Scientist: How does this 81-residue minibinder sit on its target, an Mth938-like domain-containing protein from Clostridia?

Target: MVREVRYCFWGKLNVGGSVYDRDVVLMGDEVAPWPREKSHVVSTRDLERVLQYRPELLIFGTGFGERMEVPEEVQRTLTARGISTLVLPTQQACIHYNHHLGRRKVAACLHLFC

Starting design: NDLEEMLDEFDKNPIGMNITKKQHDALEKKYGVDLSKYLEKLYNADSLSALDDLEKEVKKLPPKARRAFLRVIRKRKKKLQ

Structure prediction before any mutation:
């Protein structure tokens, strides 16, 4: 089943033909809701599901206003677990996710709003 | 107009747009259109028949929104012919 991003714009994401209107995490064939404790600051607790998935590369989409922050502490935790990270505006995050799909074990945590 | 420019960018690269909530809301207010709804419809219209159906739907939009969507729909129809 193809799980690439087909389109992405404010508040809407199409992955493999399915449409989502909330923040999501992409993990192989799974698209799951991605709620956070703080709306615009990622914590390690927000990453529990994706850490169990154990990606080689985790891509963060920071929103179309780039307001979601991925603190250095979170990035250090990911590095300590051998996970490479990219932190990008959500548009670029989707492009990079599609590029790595099928080449690496990639996951994405996407903020679809500010 | 700015809606026409945005539709051209979306038609060319549907994950290439980087607009804020403020910009999104301003376009919806200015043109009286549910932008998320019609961008999804534009993306999914991949045949002459589907584009004909979408033309019928956008003719119900306010004049400036109608003109912008008809412009991009007609450009796409020419490419398919």
């Amino acid at each position: 089943m193809v799980r690439e991003v087909r389109y992405c714009f404010w508040g809407k994401l199409n992955v493999g033909g399915s449409v989502y209107d909330r923040d999501v995490v992409l993990m192989g064939d799974e698209v799951a809701p991605w709620p956070r404790e703080k709306s615009h600051v990622v914590s390690t607790r927000d990453l529990e599901r994706v850490l169990q998935y154990r990606p080689e590369l985790l891509i963060f989409g920071t929103g179309f206003g780039e307001r979601m922050e991925v603190p250095e502490e979170v990035q250090r935790t990911l590095t300590a677990r051998g996970i490479s990270t990219l932190v990008l505006p959500t548009q670029q995050a989707c492009i990079h996710y599609n590029h790595h799909l099928g080449r690496r074990k990639v996951a994405a945590c996407l903020h679809l709003f500010c | 107009n700015d809606l026409e420019e945005m539709l051209d960018e979306f038609d060319k690269n549907p994950i290439g747009m980087n607009i804020t909530k403020k910009q999104h809301d301003a376009l919806e207010k200015k043109y009286g259109v549910d932008l998320s709804k019609y961008l999804e419809k534009l993306y999914n219209a991949d045949s002459l028949s589907a584009l004909d159906d979408l033309e019928k739907e956008v003719k119900k939009l306010p004049p400036k929104a109608r003109r912008a969507f008809l412009r991009v729909i007609r450009k796409r129809k020419k490419k398919l012919q």

Colleague: A binder loop lays Pro14 against target Tyr7, with a backbone hydrogen bond to Cys8, and tucks Ile15 against target Val5, Cys94 and Ile95. The binder's helices cover the target's aromatic Tyr7, Phe9 and Trp10 and reach its Lys12. These structures are predictions, and every binding outcome is inferred from them rather than measured.

Scientist: What happens with Gly16 to Asp in that loop and Lys21 to Gln in helix 2?

Colleague: Computed binding goes down. Gly16's backbone hydrogen-bonds to target Gln91, and Lys21 lies against target Trp10. The variant has no reliable placement, so its contacts are unknown and either change could be responsible.

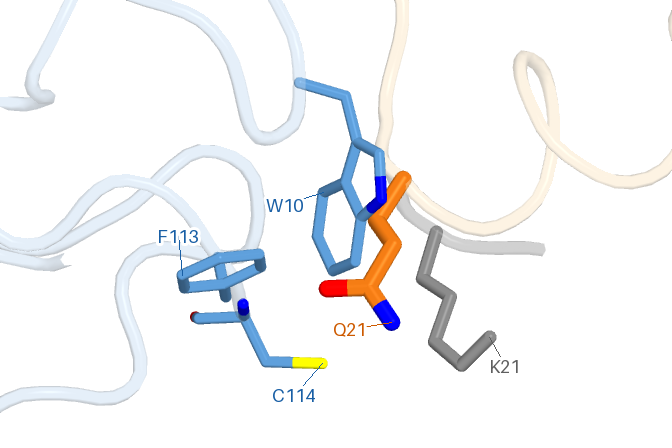
Binder Lys21 to Gln, overlaid on the earlier pose near target Trp10, with the old side chain gray, the new one orange and target residues blue. The close-ups each come from a single predicted structure, whose polar contacts are dashed; the discussion ignores those that don't recur across predictions.

Scientist: What about His24 to Phe in helix 2 with Tyr43 to Val in helix 3?

Colleague: The pair is predicted to weaken binding. His24 meets target Trp10, while Tyr43 rests on target Arg6 and Tyr7. One site loses polarity and the other its ring, but the variant's pose is too uncertain to show which matters.

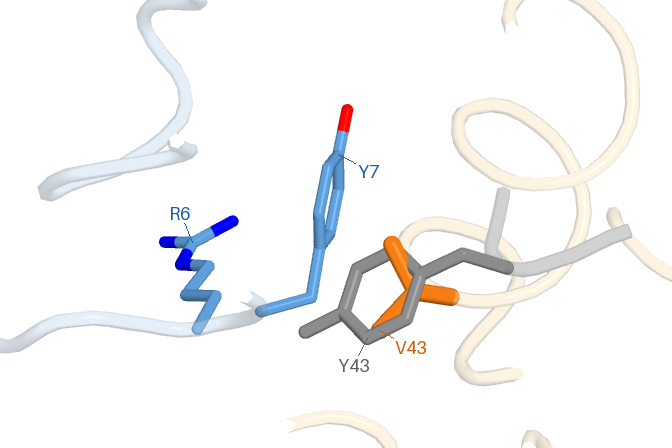
Binder Tyr43 to Val beside target Arg6 and Tyr7.

Scientist: And His24 to Val with Tyr43 to Arg?

Colleague: The predicted effect is negative, with no dependable pose. Both rings that touch the target are removed, and arginine might also be repelled by target Arg6.

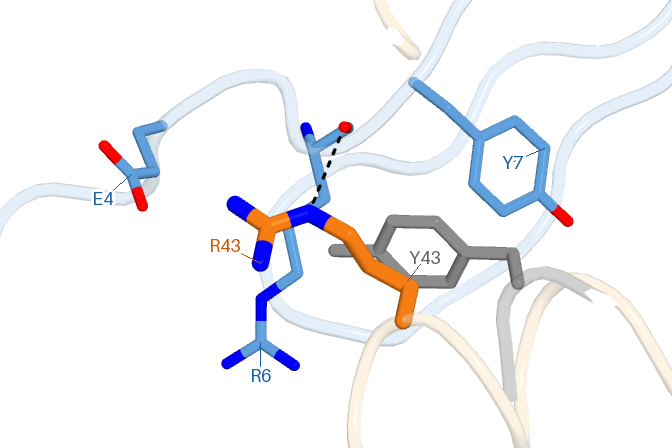
Binder Tyr43 to Arg near target Glu4, Arg6 and Tyr7.

Scientist: How does Pro14 to Asn in the loop fare with Ser36 to Asp in helix 3?

Colleague: The modelled interaction gets weaker. Ser36 touches target Lys12, so an acid looks plausible there, but no convincing complex emerges. Losing proline may loosen the backbone that bonds to target Cys8.

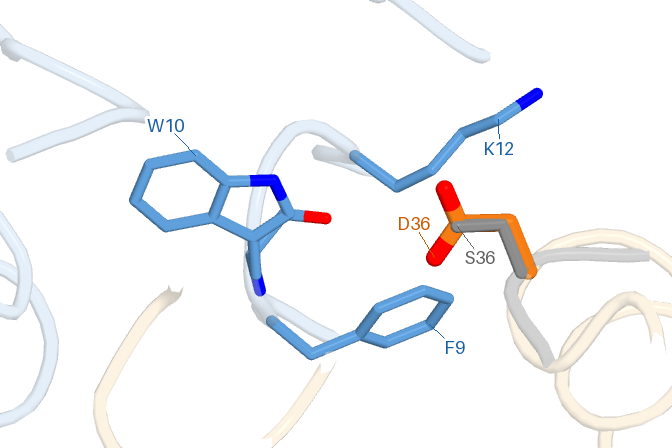
Binder Ser36 to Asp, overlaid on the earlier pose near target Phe9, Trp10 and Lys12.

Scientist: What does Ile15 to Leu do by itself?

Colleague: It is expected to reduce affinity, and the binder's placement becomes uncertain. Leucine is similarly hydrophobic but branches farther from the backbone, which suggests that the patch formed by target Val5, Cys94 and Ile95 is sensitive to shape.

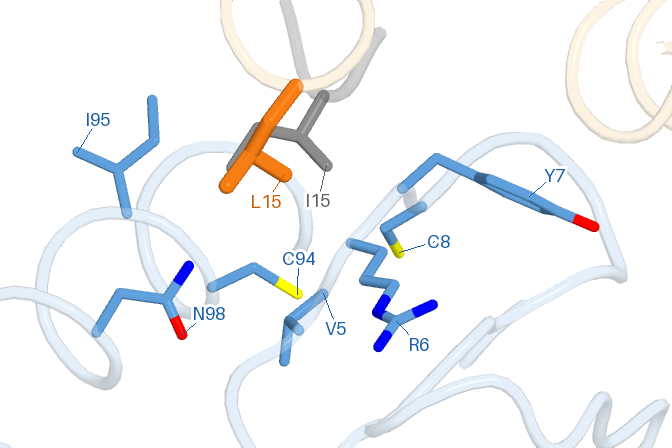
Binder Ile15 to Leu among target Val5, Cys94 and Ile95.

Scientist: In helix 3, what about Glu40 to Ala and Tyr43 to Phe?

Colleague: Computed binding drops, so the starting design is still the best so far. Alanine cannot keep Glu40's salt bridge to target Lys12, and phenylalanine removes a hydroxyl from the ring beside target Arg6 and Tyr7. The lost charge may matter, though there is no trustworthy pose to check.

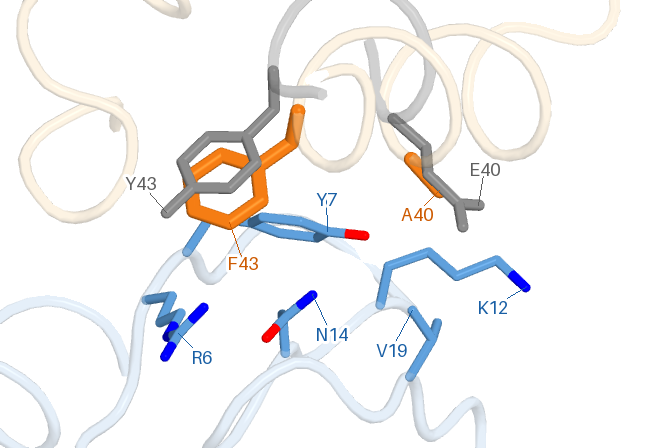
Binder Glu40 to Ala and Tyr43 to Phe near target Arg6, Tyr7 and Lys12.

Scientist: And His24 to Met, with Asn44 to Glu in helix 3?

Colleague: The modelled interaction gets stronger, and both changes carry forward. Binder residue 24 shifts from target Trp10 to Phe9, whose ring may suit a flexible, nonpolar methionine. Glu44 grazes target Tyr7 and Val19, whereas Asn44 has no lasting contact. Elsewhere, binder Ile15 reaches target Arg6, binder Ser36 hydrogen-bonds to target Lys12, and binder Glu40 trades target Tyr7 for Val19. Neither change can take sole credit.

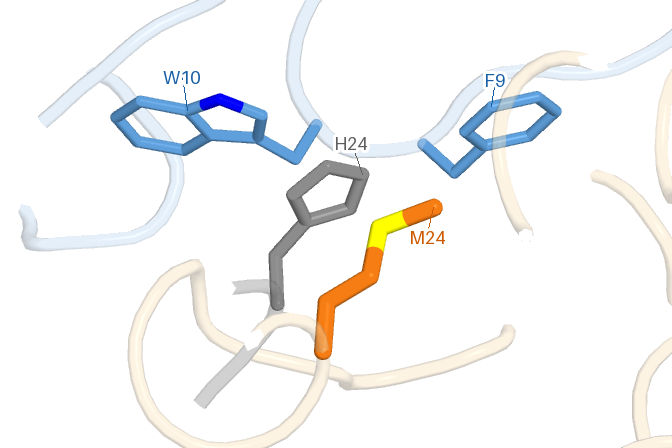
Binder His24 to Met beside target Phe9 and Trp10.

Scientist: Building on that, what does Lys21 to Met do?

Colleague: It is predicted to weaken binding and leaves the pose unresolved. Methionine is long but uncharged, so lysine's charge may help against target Trp10, as cations often do against aromatic rings.

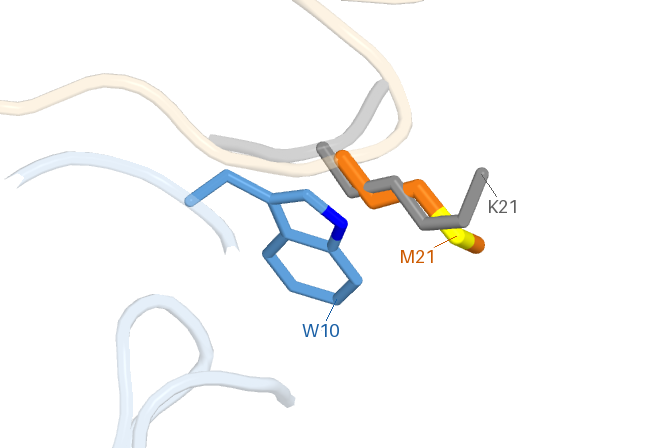
Binder Lys21 to Met beside target Trp10.

Scientist: What about Lys21 to Arg with Glu44 to Pro?

Colleague: Computed binding falls. Arg21 still lies against target Trp10, but Pro44 loses the light touch on target Tyr7 and Val19. Proline may disturb helix 3, although arginine could also carry a cost.

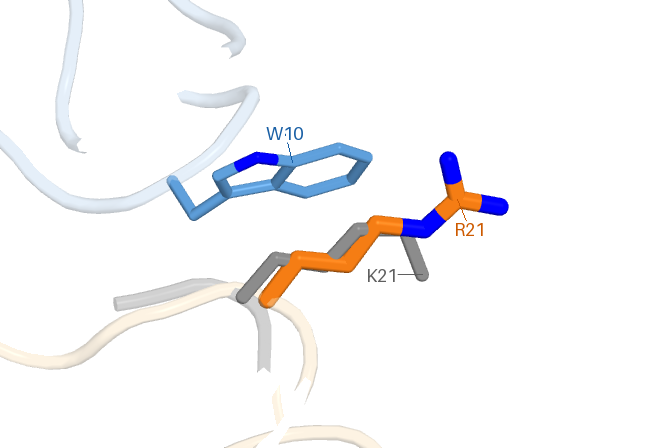
Binder Lys21 to Arg beside target Trp10.

Scientist: How about Glu40 to Asp?

Colleague: The modelled interaction gets much weaker, with no credible placement. Glu40 pairs with target Lys12 and touches target Val19. Aspartate keeps the charge but is one carbon shorter, so reach appears to matter.

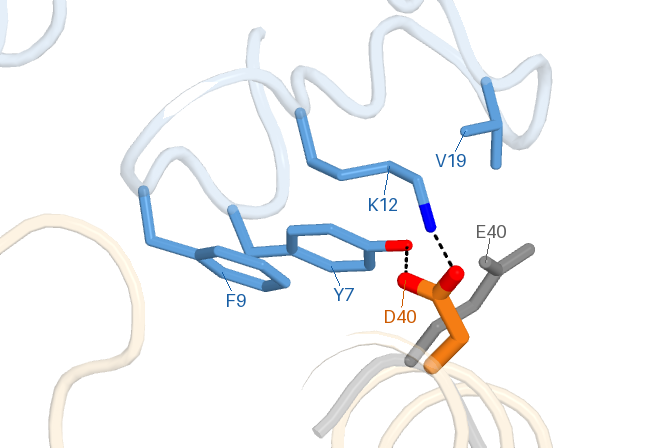
Binder Glu40 to Asp near target Lys12 and Val19.

Scientist: And Glu44 to Tyr?

Colleague: That is expected to reduce affinity. Glutamate only brushes target Tyr7 and Val19, and a bulky ring may fit poorly there, but the variant's pose is too doubtful to tell.

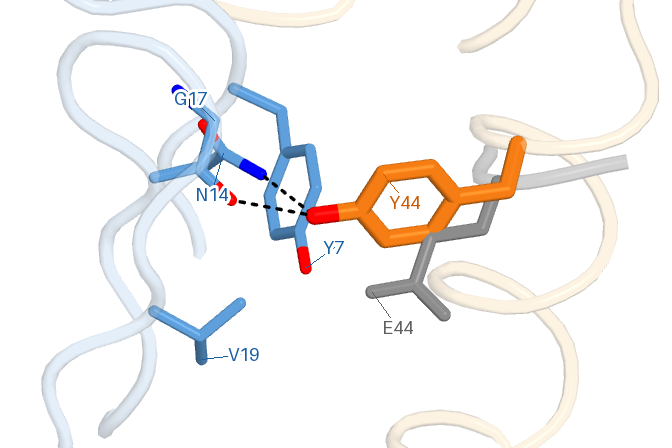
Binder Glu44 to Tyr near target Tyr7, Asn14 and Val19.

Scientist: What comes of Asn18 to Met in the loop with Lys21 to Ala?

Colleague: The predicted effect is strongly negative, and the binder has no settled position. In the best design so far, Asn18 hydrogen-bonds to target Gln91 and Lys21 leans on target Trp10. Losing the amide and the long charged side chain could undermine both contacts.

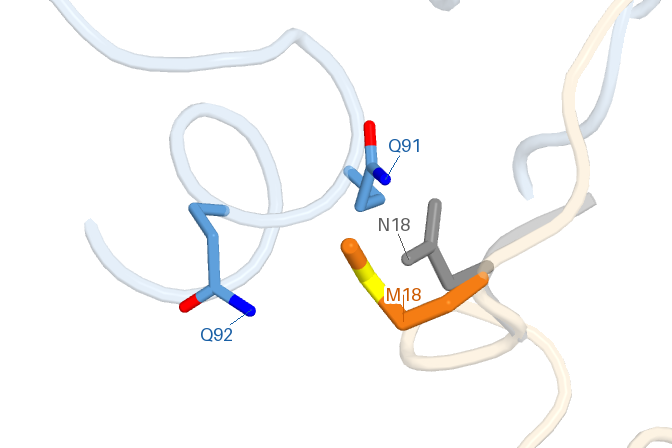
Binder Asn18 to Met near target Gln91 and Gln92.

Scientist: What about Pro14 to Val with Tyr43 to Phe?

Colleague: Computed binding is about the same, and neither change is kept. Val14 has no steady contact, but binder Met17 takes over the backbone bond to target Cys8. Phe43 keeps target Tyr7 and swaps Arg6 for Phe9. Binder Phe10 leaves those two rings and Asn18 loses its hydrogen bond, while binder Glu40 presses against target Lys12 and binder Glu44 bonds to target Tyr7. The gains and losses seem to cancel.

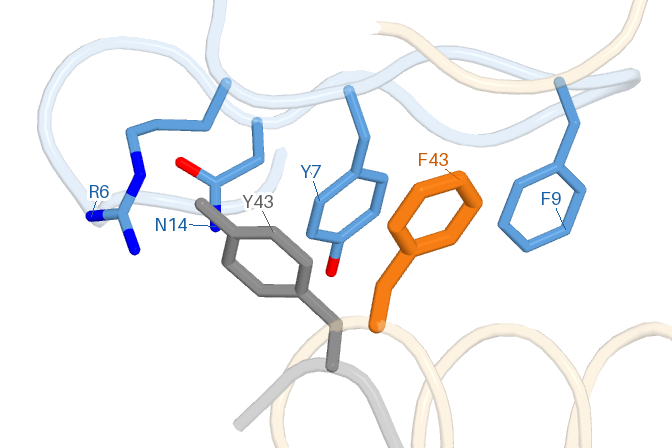
Binder Tyr43 to Phe near target Arg6, Tyr7 and Phe9.

Scientist: What does Ile15 to Val do?

Colleague: It is predicted to strengthen binding and is kept. Valine touches the same target residues, Val5, Arg6, Cys94 and Ile95, while binder Glu40 loses target Val19, so the contacts don't explain the gain. Valine and isoleucine both branch next to the backbone, unlike leucine, and the smaller of the two may fit more easily.

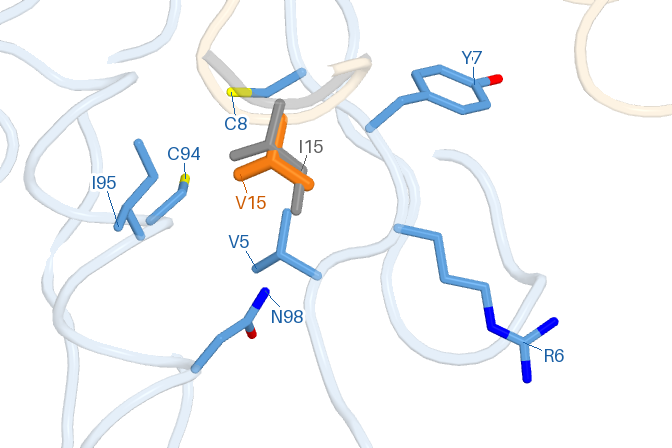
Binder Ile15 to Val among target Val5, Arg6, Cys94 and Ile95.

Scientist: And Pro14 to Asn with Met24 to Val?

Colleague: Computed binding goes down sharply, with no reliable pose. Asparagine may loosen the loop at target Tyr7 and Cys8, and valine may fall short of target Phe9. Their effects can't be separated.

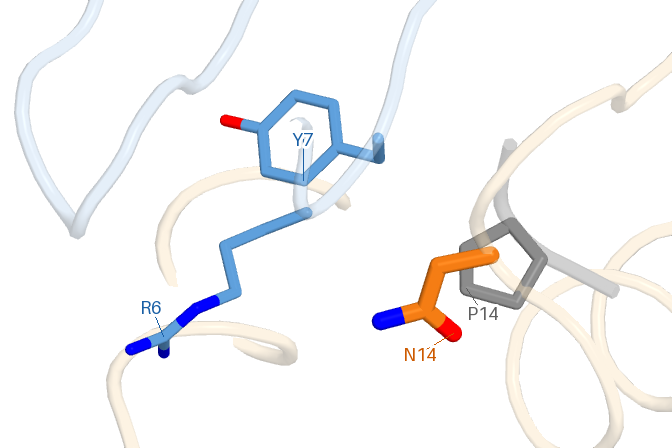
Binder Pro14 to Asn near target Arg6 and Tyr7.

Scientist: How does Thr20 to Ser in the loop fare with Tyr43 to Ala?

Colleague: The pair is expected to enhance affinity and joins the best design so far. Ser20 gives up a faint contact with target Phe64, and Ala43 keeps target Tyr7 but leaves Arg6. Binder Glu44 now rests on target Tyr7 and hydrogen-bonds to it and to target Asn14. Removing the ring may let helix 3 settle closer, though serine could contribute too.

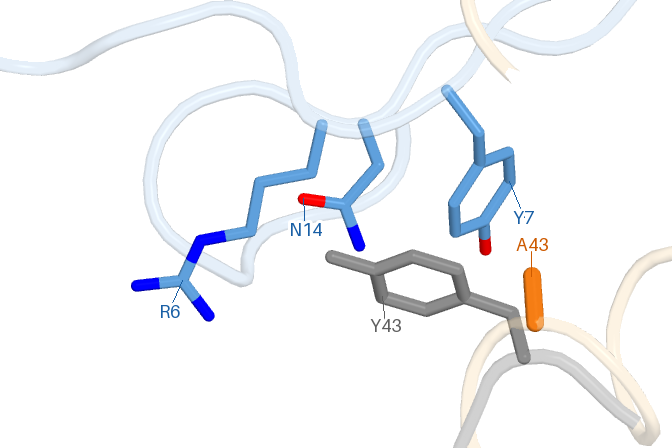
Binder Tyr43 to Ala near target Arg6, Tyr7 and Asn14.

Scientist: What about Glu40 to Ile with Ala43 to Val?

Colleague: The modelled interaction gets far weaker. Ile40 touches target Tyr7, Phe9 and Lys12 but cannot form the salt bridge. Val43 still meets target Tyr7, while binder Glu44 stops packing against that ring. Added nonpolar contact apparently fails to offset the lost charge, the extra bulk at 43, or both.

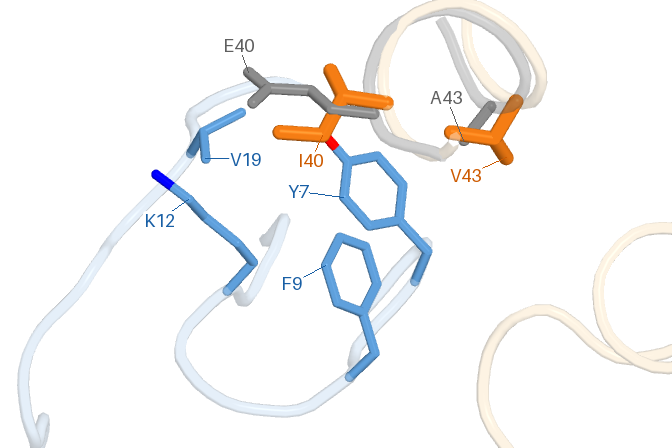
Binder Glu40 to Ile and Ala43 to Val near target Tyr7, Phe9 and Lys12.

Scientist: Which design comes out best overall?

Colleague: The one carrying Ile15 to Val, Thr20 to Ser, His24 to Met, Tyr43 to Ala and Asn44 to Glu. Its predicted binding is far stronger than the starting design's, and its interface is modelled with confidence.

Final design: NDLEEMLDEFDKNPVGMNISKKQMDALEKKYGVDLSKYLEKLAEADSLSALDDLEKEVKKLPPKARRAFLRVIRKRKKKLQ

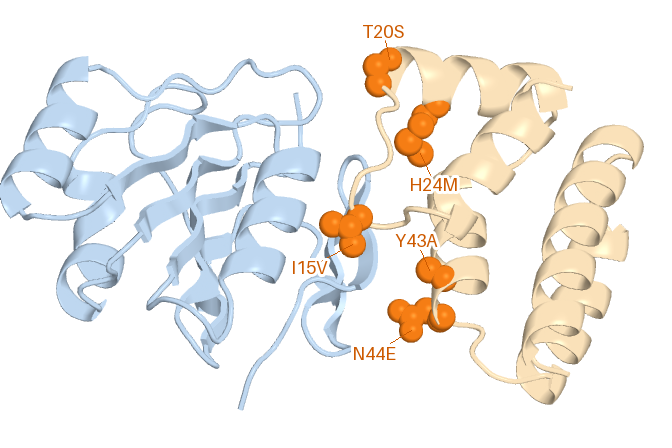
The final complex, with the target pale blue, the binder pale orange and side chains that differ from the start as orange spheres.

Scientist: So what does this target want from a binder?

Colleague: The predictions favor nonpolar cover for target Tyr7 and Phe9, supplied by binder Phe10, Pro14, Met24, Leu39 and a small Ala43. In the binder loop, they favor a compact, branched Val15 against target Val5, Cys94 and Ile95, plus a backbone bond to target Cys8. Polar binder residues complete the interface: Asn18 at target Gln91, Lys21 on target Trp10, Ser36 and the long acidic Glu40 at target Lys12, and Glu44 at target Tyr7 and Asn14. Support for Met24, Ala43 and Glu44 as improvements comes only from paired changes.

The single changes argue against leucine at binder position 15, methionine at 21, a shorter acid at 40 and tyrosine at 44. Less directly, the pairs argue against asparagine at 14, proline at 44 and removing the charge at 40.